# Designing a minibinder against arsenate reductase

The target is arsenate reductase from Pseudomonadota: MVAKTDDPATATIRGNHPGHNDGEGQAMTVTIYHNPGCGTSRAVLALIEEAGHKPVIIEYMKTPLTRPKLSGLLHRMNGSAQDLLRRKGPAYEQSGLDRPNLSEEEILTAILAEPALLNRPIVDTPLGVKLCRPAETVLAILPPAPVAENTN

The starting minibinder is: QEFEEAEEEEEYLKREFERMIKRVIRRMLEYYADEEDGGKEGREQLARNIKAYIARVDYYLEERLERIRRRRRRQQ

Here is the predicted structure of the unmutated complex.
Amino acid sequence: MVAKTDDPATATIRGNHPGHNDGEGQAMTVTIYHNPGCGTSRAVLALIEEAGHKPVIIEYMKTPLTRPKLSGLLHRMNGSAQDLLRRKGPAYEQSGLDRPNLSEEEILTAILAEPALLNRPIVDTPLGVKLCRPAETVLAILPPAPVAENTN
Amino acid sequence: QEFEEAEEEEEYLKREFERMIKRVIRRMLEYYADEEDGGKEGREQLARNIKAYIARVDYYLEERLERIRRRRRRQQ
């Protein structure tokens, strides 16, 4: 008996029932919330591209996230807002956020006001959303890249 | 890509999925050559993530191969 993850079907469950999803690859969008100045962010982007994806790249320092988008990412991460807060660098050191009982609302509000407080990179795929620190974390949610069939 | 025989199509898929895995593994090795790992716990998490990715790729390869085989059966 070959050991597998709990259920490969669980890792690949994407509902085909609501409406019709006849096109291959259209549900395989990979998005990275990227900072080019961050080594981990560059490493994750490189992994995504080497796997064969053409990701949507959001440079959140230039195009800041909206509150609905940031909240949606957090919900899908199944994690704590505490993980979203980057606890390094001048923005954090000047923020007054070095206390243990920060609420989710406080953290999101601070990040929206100062994008440098967002931990990174965040990757969003059909398999989930993760803060990819360390970089290999992305492999937990990276689907196989599309490979052509009889396309002529 | 256009293939005249199913065997050629299957071989193409196997090679493409193998290349995909190899590129990812090579990139991981290059990354860790330049960075400190996370100790034992970090190496174990890395191994789990790599295994999960490989299993996912293998599952999708098997699914694609079965589609080719079903197509052949319908054309008979």

All structures and binding effects here are computed rather than measured, and the predictions may be mistaken.

## F17E

Swapping the binder's Phe17 for glutamate makes predicted binding much weaker. In the starting design, this ring on the first helix rests against the target's Val147. The mutant cannot be placed reliably on the target, plausibly because a charged carboxylate is a poor partner for a nonpolar valine. The starting design remains the incumbent, the best design so far and the parent of the next mutant.

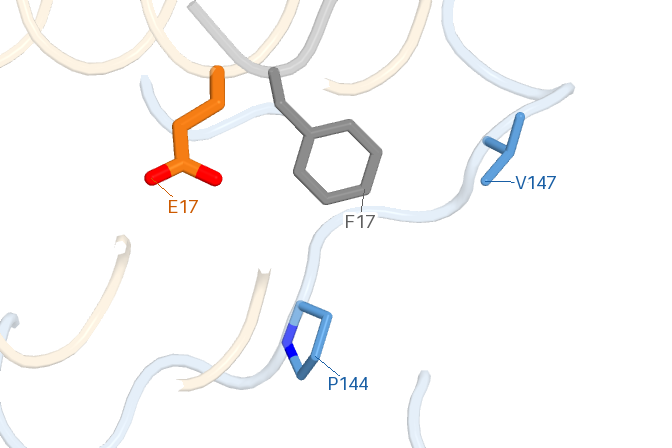
F17E beside the target's Pro144 and Val147, with the old side chain in gray, the new one in orange and target residues in blue. Only one of the repeated predictions is pictured each time, with dashes for its possible hydrogen bonds; the text follows the consensus of the predictions, so the two can differ.

## M28G

With glycine replacing the binder's Met28, predicted binding is essentially unchanged. Methionine reaches from the first helix to the target's Leu47, Glu136 and Leu139, whereas glycine only grazes Leu47. The binder's Tyr53 also loses contact with the target's Leu139. The long side chain appears dispensable despite its contacts, but the swap is not kept.

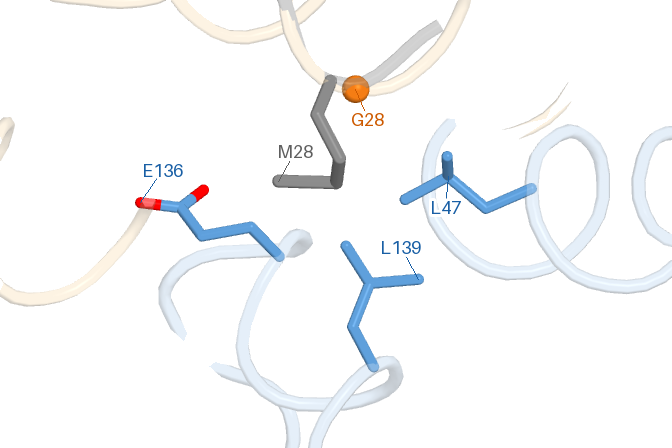
M28G with the target's Leu47, Glu136 and Leu139.

## N49L

Leucine in place of the binder's Asn49 scores far below the incumbent. The asparagine, on the second helix, lightly brushes the target's Glu136, Thr137, Leu139 and Ala140. The mutant has no dependable docking position, and such faint original contacts do not explain so large a loss. Asn49 stays.

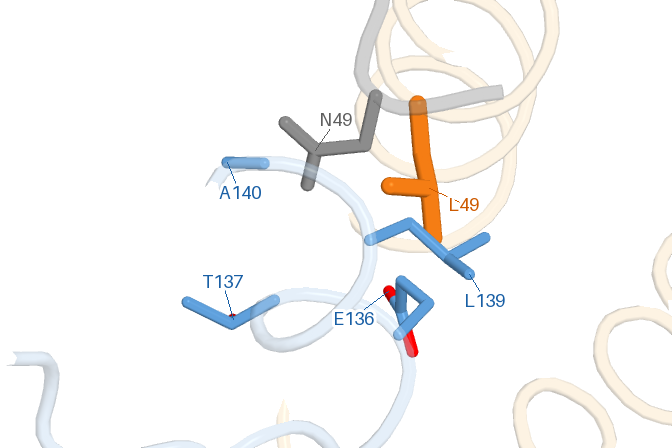
N49L laid onto the earlier design's pose, with the target's Glu136, Thr137, Leu139 and Ala140.

## M28A

When the binder's Met28 becomes alanine, the modelled interaction gets stronger. Alanine only skims the target's Leu47, Glu136 and Leu139, and the binder shifts. Its Leu13 now meets the target's Val147, its Tyr31 meets Ala46, and its Met20 moves from Ala145 to Ala51. A hydrogen bond from binder Glu9 to target Asn150 is lost, as is the packing of binder Arg23 against target Glu50.

A small side chain may let the helix settle differently. Glycine perhaps fails to give the same gain because it favors a helix less than alanine does. This mutant becomes the incumbent.

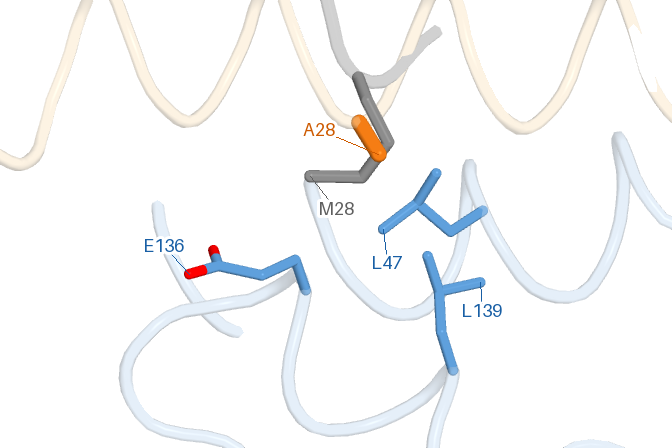
M28A with the target's Leu47, Glu136 and Leu139.

## L46Y and R56F

This pair of swaps on the binder's second helix is predicted to bind far more weakly. In the incumbent, Leu46 lies against the target's Glu136. Arg56 lies against the target's Leu127 and Pro144 and hydrogen-bonds to the backbone of Leu139 and Leu142.

No convincing complex emerges for the mutant. Phenylalanine cannot make arginine's hydrogen bonds, and tyrosine may crowd the space that leucine fills. Either could be responsible, and both are discarded.

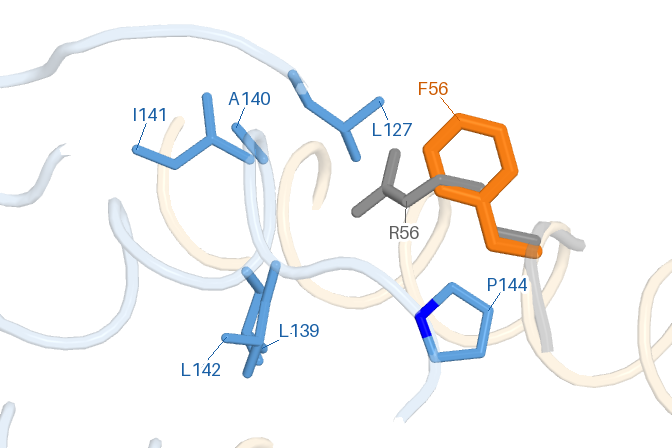
R56F laid onto the earlier design's pose, with the target's Leu127, Leu139, Ala140, Ile141, Leu142 and Pro144.

## Y32M

Predicted binding is weaker with methionine replacing the binder's Tyr32. The tyrosine hydrogen-bonds to the target's Glu136 in the starting design but only brushes it in the incumbent, and methionine makes no lasting target contact. Elsewhere, binder Asn49 gains packing against target Leu139 and Ala140, and binder Val57 against Pro144. These changes do not account for the decline, and Tyr32 stays.

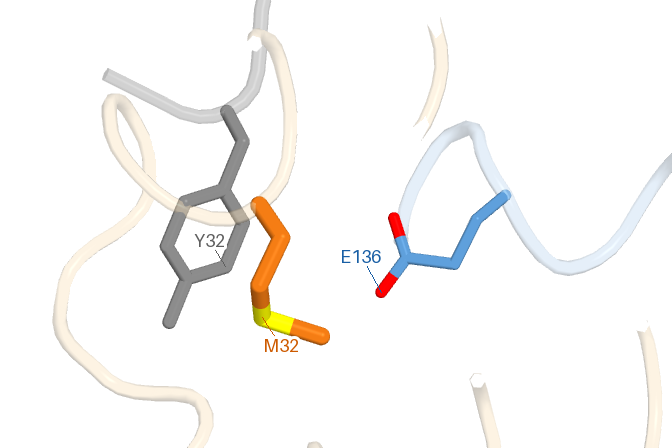
Y32M near the target's Glu136.

## V24Y and A28V

Enlarging the binder's Val24 to tyrosine and Ala28 to valine makes the modelled interaction much weaker. Val24 sits against the target's Glu50 and Ala51, while Ala28, a helical turn away, faces Leu47, Glu136 and Leu139. The mutant's placement is too uncertain to interpret. Added bulk on this face may hold the helix off the target, though the two effects cannot be separated. Neither swap is kept.

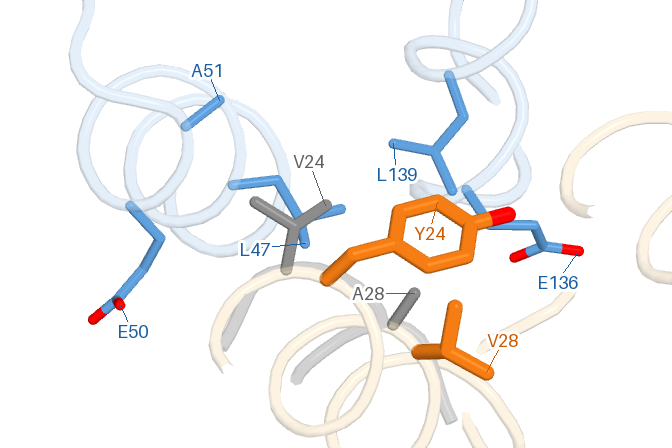
V24Y and A28V laid onto the earlier design's pose, with the target's Leu47, Glu50, Ala51, Glu136 and Leu139.

## M20G

Glycine at the binder's position 20 scores level with the incumbent. Met20 touches the target's Ala51, and glycine gives up that contact. Nearby, the binder's Arg23 trades a hydrogen bond to the backbone of target Glu50 for packing against the same residue. Methionine seems to contribute little here, and the incumbent stands.

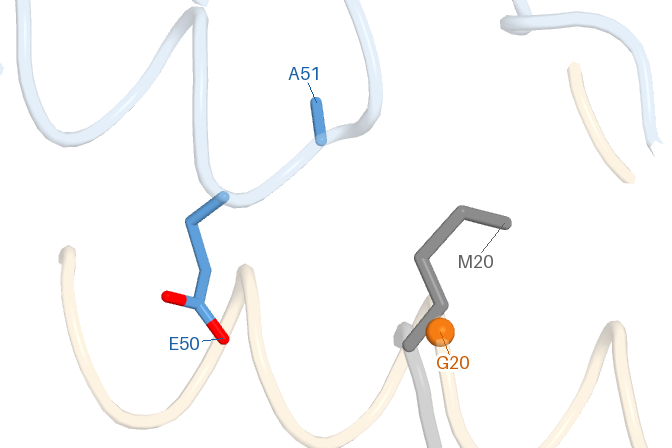
M20G with the target's Glu50 and Ala51.

## Y60I

The mutant with isoleucine for the binder's Tyr60 is predicted to bind more weakly. Both side chains contact the target's Pro144 from the second helix, so the difference is not a lost partner. Aromatic rings often stack well against proline, and a branched aliphatic group may cover it less effectively. Tyr60 is retained.

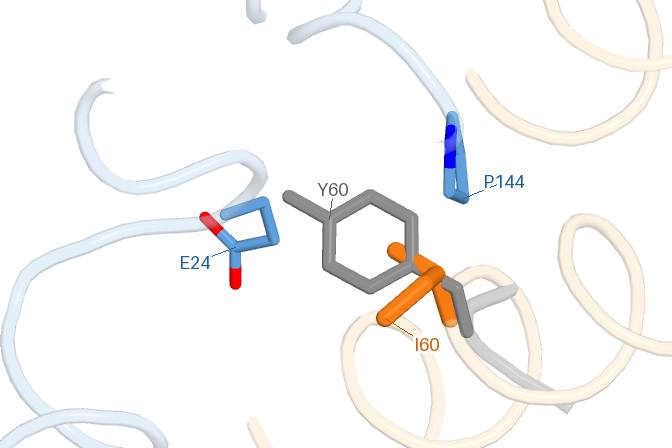
Y60I with the old binder laid onto the new pose, showing the target's Glu24 and Pro144.

## M20R

Arginine in place of the binder's Met20 makes predicted binding stronger. Where methionine touches the target's Ala51, arginine hydrogen-bonds to the backbone of Ala145 and Pro146. Binder Val24 also gains contact with target Leu139, although binder Arg23 and Arg64 lose their hydrogen bonds to the backbone of target Glu50 and Val147, respectively.

The likely benefit is a long hydrogen-bond donor that reaches the carbonyls of the target's loop, something neither methionine nor glycine offers. The new incumbent carries M28A and M20R.

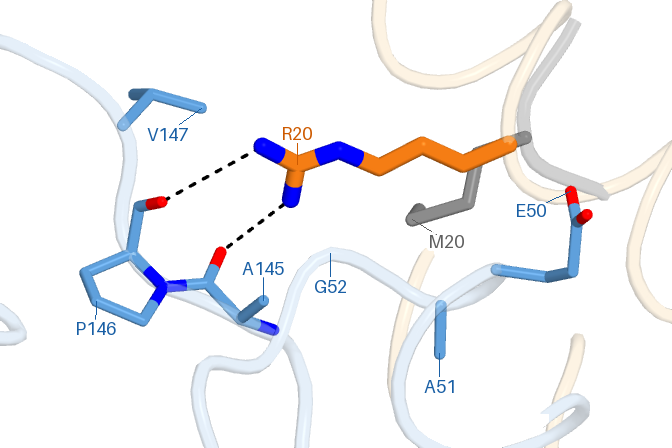
M20R with the target's Glu50, Ala51, Gly52, Ala145, Pro146 and Val147.

## Y31A and R71E

Together, these two binder swaps score above the incumbent. Tyr31 leans on the target's Ala43 and Leu47, whereas alanine just grazes Ala43 and Ala135. Arg71, late in the second helix, brushes the target's Asn150 and Asn152, and glutamate has no persistent partner.

The binder's Arg20 gains packing and a backbone hydrogen bond with target Ala51, and its Phe17 reaches Pro146. Binder Leu13, Val24 and Arg56 lose packing against target Val147, Leu139 and Pro144, respectively. Removing the ring may let the first helix seat better, but this mutant alone cannot apportion the credit. Both swaps enter the incumbent.

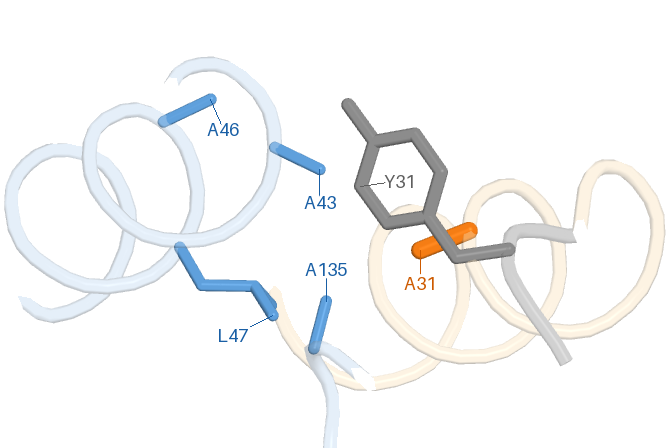
Y31A with the target's Ala43, Ala46, Leu47 and Ala135.

## R20V and A28F

With valine at binder position 20 and phenylalanine at 28, predicted binding is far weaker. The binder adopts a different pose. Arg20's hydrogen bonds to the backbone of target Ala51, Ala145 and Pro146 disappear, and valine lies against the target's Thr12 and Ile13 instead. Phenylalanine presses against target Ala43 and Leu47, where alanine makes only light contact with Leu47, Glu136 and Leu139. The lost donor, the added bulk or both may displace the helix, and neither swap is kept.

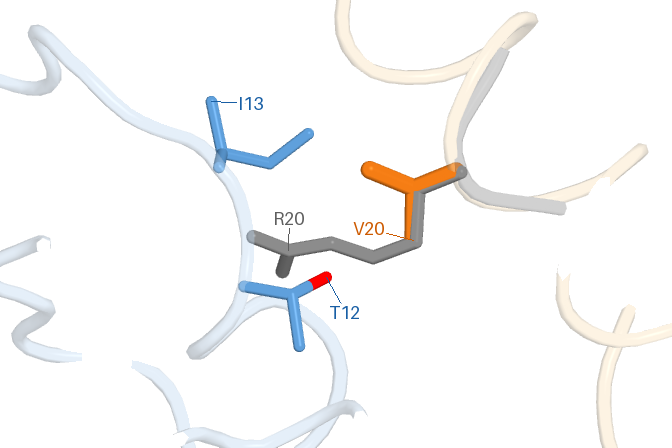
R20V with the old binder laid onto the new pose, showing the target's Thr12 and Ile13.

## E71R

Returning the binder's Glu71 to arginine leaves the modelled interaction about the same. Neither residue holds a contact with the target, though binder Phe17 slips away from target Pro146. Because this mutant keeps Ala31 while undoing R71E, it points to Y31A as the source of the earlier gain. The incumbent keeps Glu71.

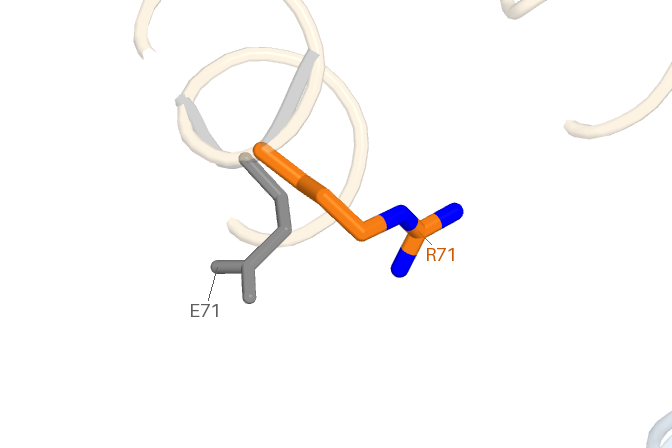
E71R with the old binder laid onto the new pose and no target residue close enough to be drawn.

## N49L in the current incumbent

In this background, leucine for the binder's Asn49 is again predicted to bind much more weakly. The pose shifts, and leucine meets the target's Leu47 instead of asparagine's neighbors Glu136, Thr137, Leu139 and Ala140.

Binder Arg27 gains a salt bridge to target Glu49 and packing against Glu50, and the backbone of binder Ala31 hydrogen-bonds to target Arg42. However, binder Arg20 loses target Ala51, and binder Phe17 loses Pro146. Leucine on its own seems to favor a poorer seating, so it is dropped.

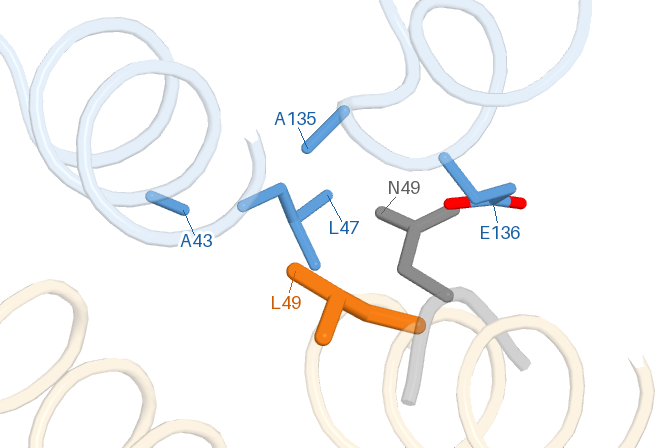
N49L with the old binder laid onto the new pose, showing the target's Ala43, Leu47, Ala135 and Glu136.

## Q45R

Swapping the binder's Gln45 for arginine makes no clear difference to predicted binding. Glutamine, on the second helix, has no regular target partner, and the longer arginine only just reaches the target's Pro134. So light a touch probably adds little, and the swap is not adopted.

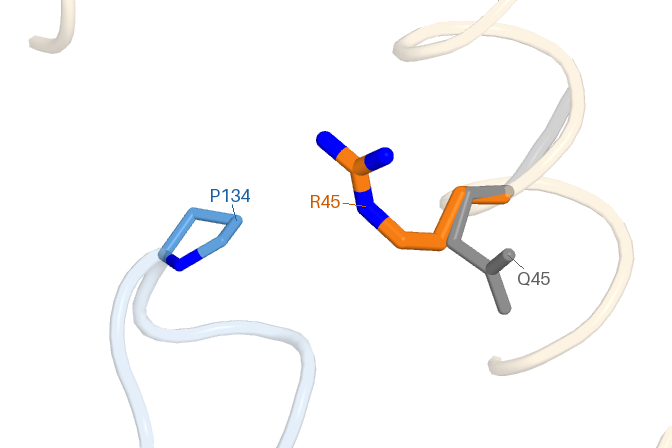
Q45R near the target's Pro134.

## Q45R and N49L

Combined, these binder swaps score on a par with the incumbent. Arg45 now hydrogen-bonds to the target's Thr137, and Leu49 nestles against Glu136, Leu139 and Ala140, which asparagine only brushes. Binder Arg27 gains packing against target Glu50, while binder Phe17 loses Pro146.

Arg45 thus offsets the large predicted penalty of N49L, perhaps because its hydrogen bond holds the helix where leucine can fit. The effects of neighboring swaps need not add. With no net gain, the incumbent stands.

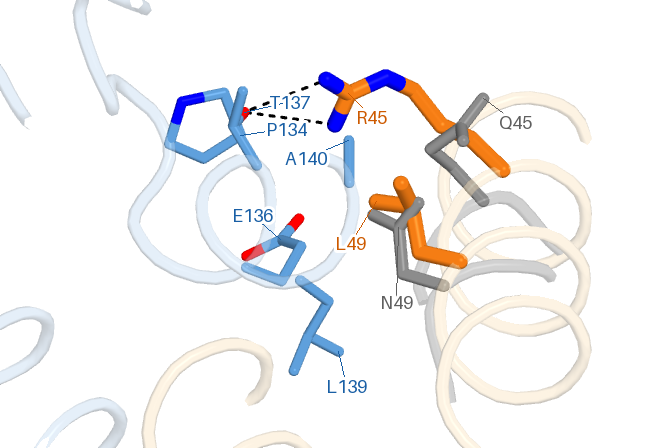
N49L and Q45R with the target's Pro134, Glu136, Thr137, Leu139 and Ala140.

## F17Y and E63Q

Predicted binding holds steady when the binder's Phe17 becomes tyrosine and its Glu63 becomes glutamine. Tyrosine preserves the ring's contacts with target Pro146 and Val147 and adds hydrogen bonds to the backbone of Ala145 and Val147. Position 63 stays clear of the target with either residue. The new bonds may merely repay the cost of taking a hydroxyl out of water. Set beside F17E, this suggests that the ring is what matters. Neither swap is kept.

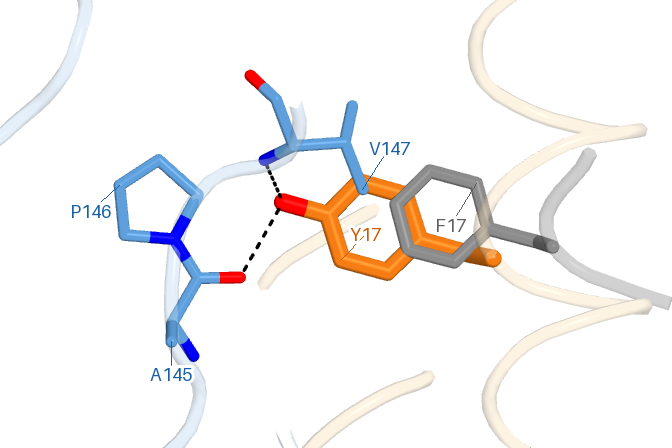
F17Y with the target's Ala145, Pro146 and Val147.

## Y12H

Histidine for the binder's Tyr12 leaves the modelled interaction much as it is. Tyrosine skims the target's Ala148 from the first helix, histidine makes no stable contact, and binder Phe17 again loses target Pro146. Position 12 appears peripheral, and the incumbent is unchanged.

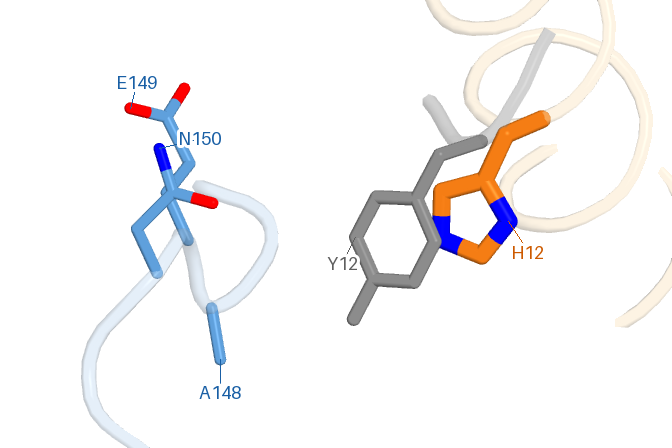
Y12H near the target's Ala148, Glu149 and Asn150.

## The final design

The last incumbent is the best design overall, carrying M20R, M28A, Y31A and R71E. It is predicted to bind much more tightly than the starting design, and its interface is modelled with confidence.

Its sequence is: QEFEEAEEEEEYLKREFERRIKRVIRRALEAYADEEDGGKEGREQLARNIKAYIARVDYYLEERLERIRRERRRQQ

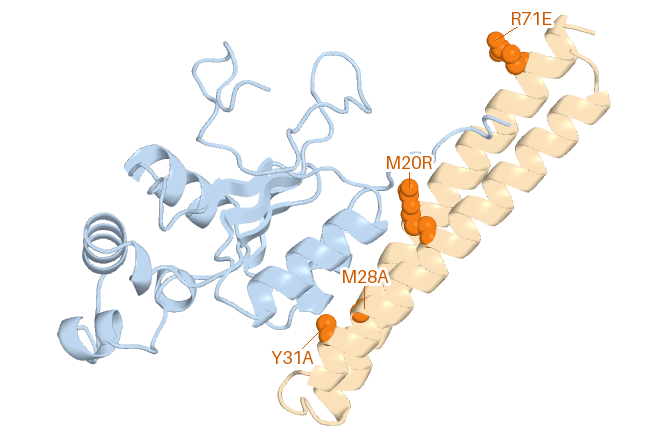
The whole final complex, with the target in pale blue, the binder in pale orange and the side chains that differ from the start as orange spheres.

## What this target wants from a binder

The predictions favor aromatic rings and hydrogen-bond donors along the target's loop from Leu142 to Glu149. Binder Phe17 covers Pro146 and Val147, and binder Tyr60 covers Pro144 through Pro146. Tyrosine appears acceptable at 17, but glutamate there and isoleucine at 60 weaken predicted binding. Binder Arg20 links the backbone of this loop to that of target Ala51.

Binder Arg56 similarly bonds to the backbone of target Leu139, Ala140 and Leu142, while binder Tyr53 lies against Ala51, Leu139 and Leu142. Salt bridges join binder Arg23 and Arg27 to target Glu50, and binder Arg64 to Glu149. None of these residues is tested alone, so their roles are inferred mainly from the modelled structure.

Facing the target's Ala43, Leu47 and Leu139, the predictions favor small side chains, with alanine at binder positions 28 and 31. They favor keeping Tyr32, and keeping Asn49 unless a leucine there is accompanied by Arg45. The paired swaps that add bulk at 24 and 28, exchange Arg20 and Ala28 for valine and phenylalanine, or put rings at 46 and 56 are best avoided. The swaps tried at binder positions 12, 63 and 71 appear to matter little.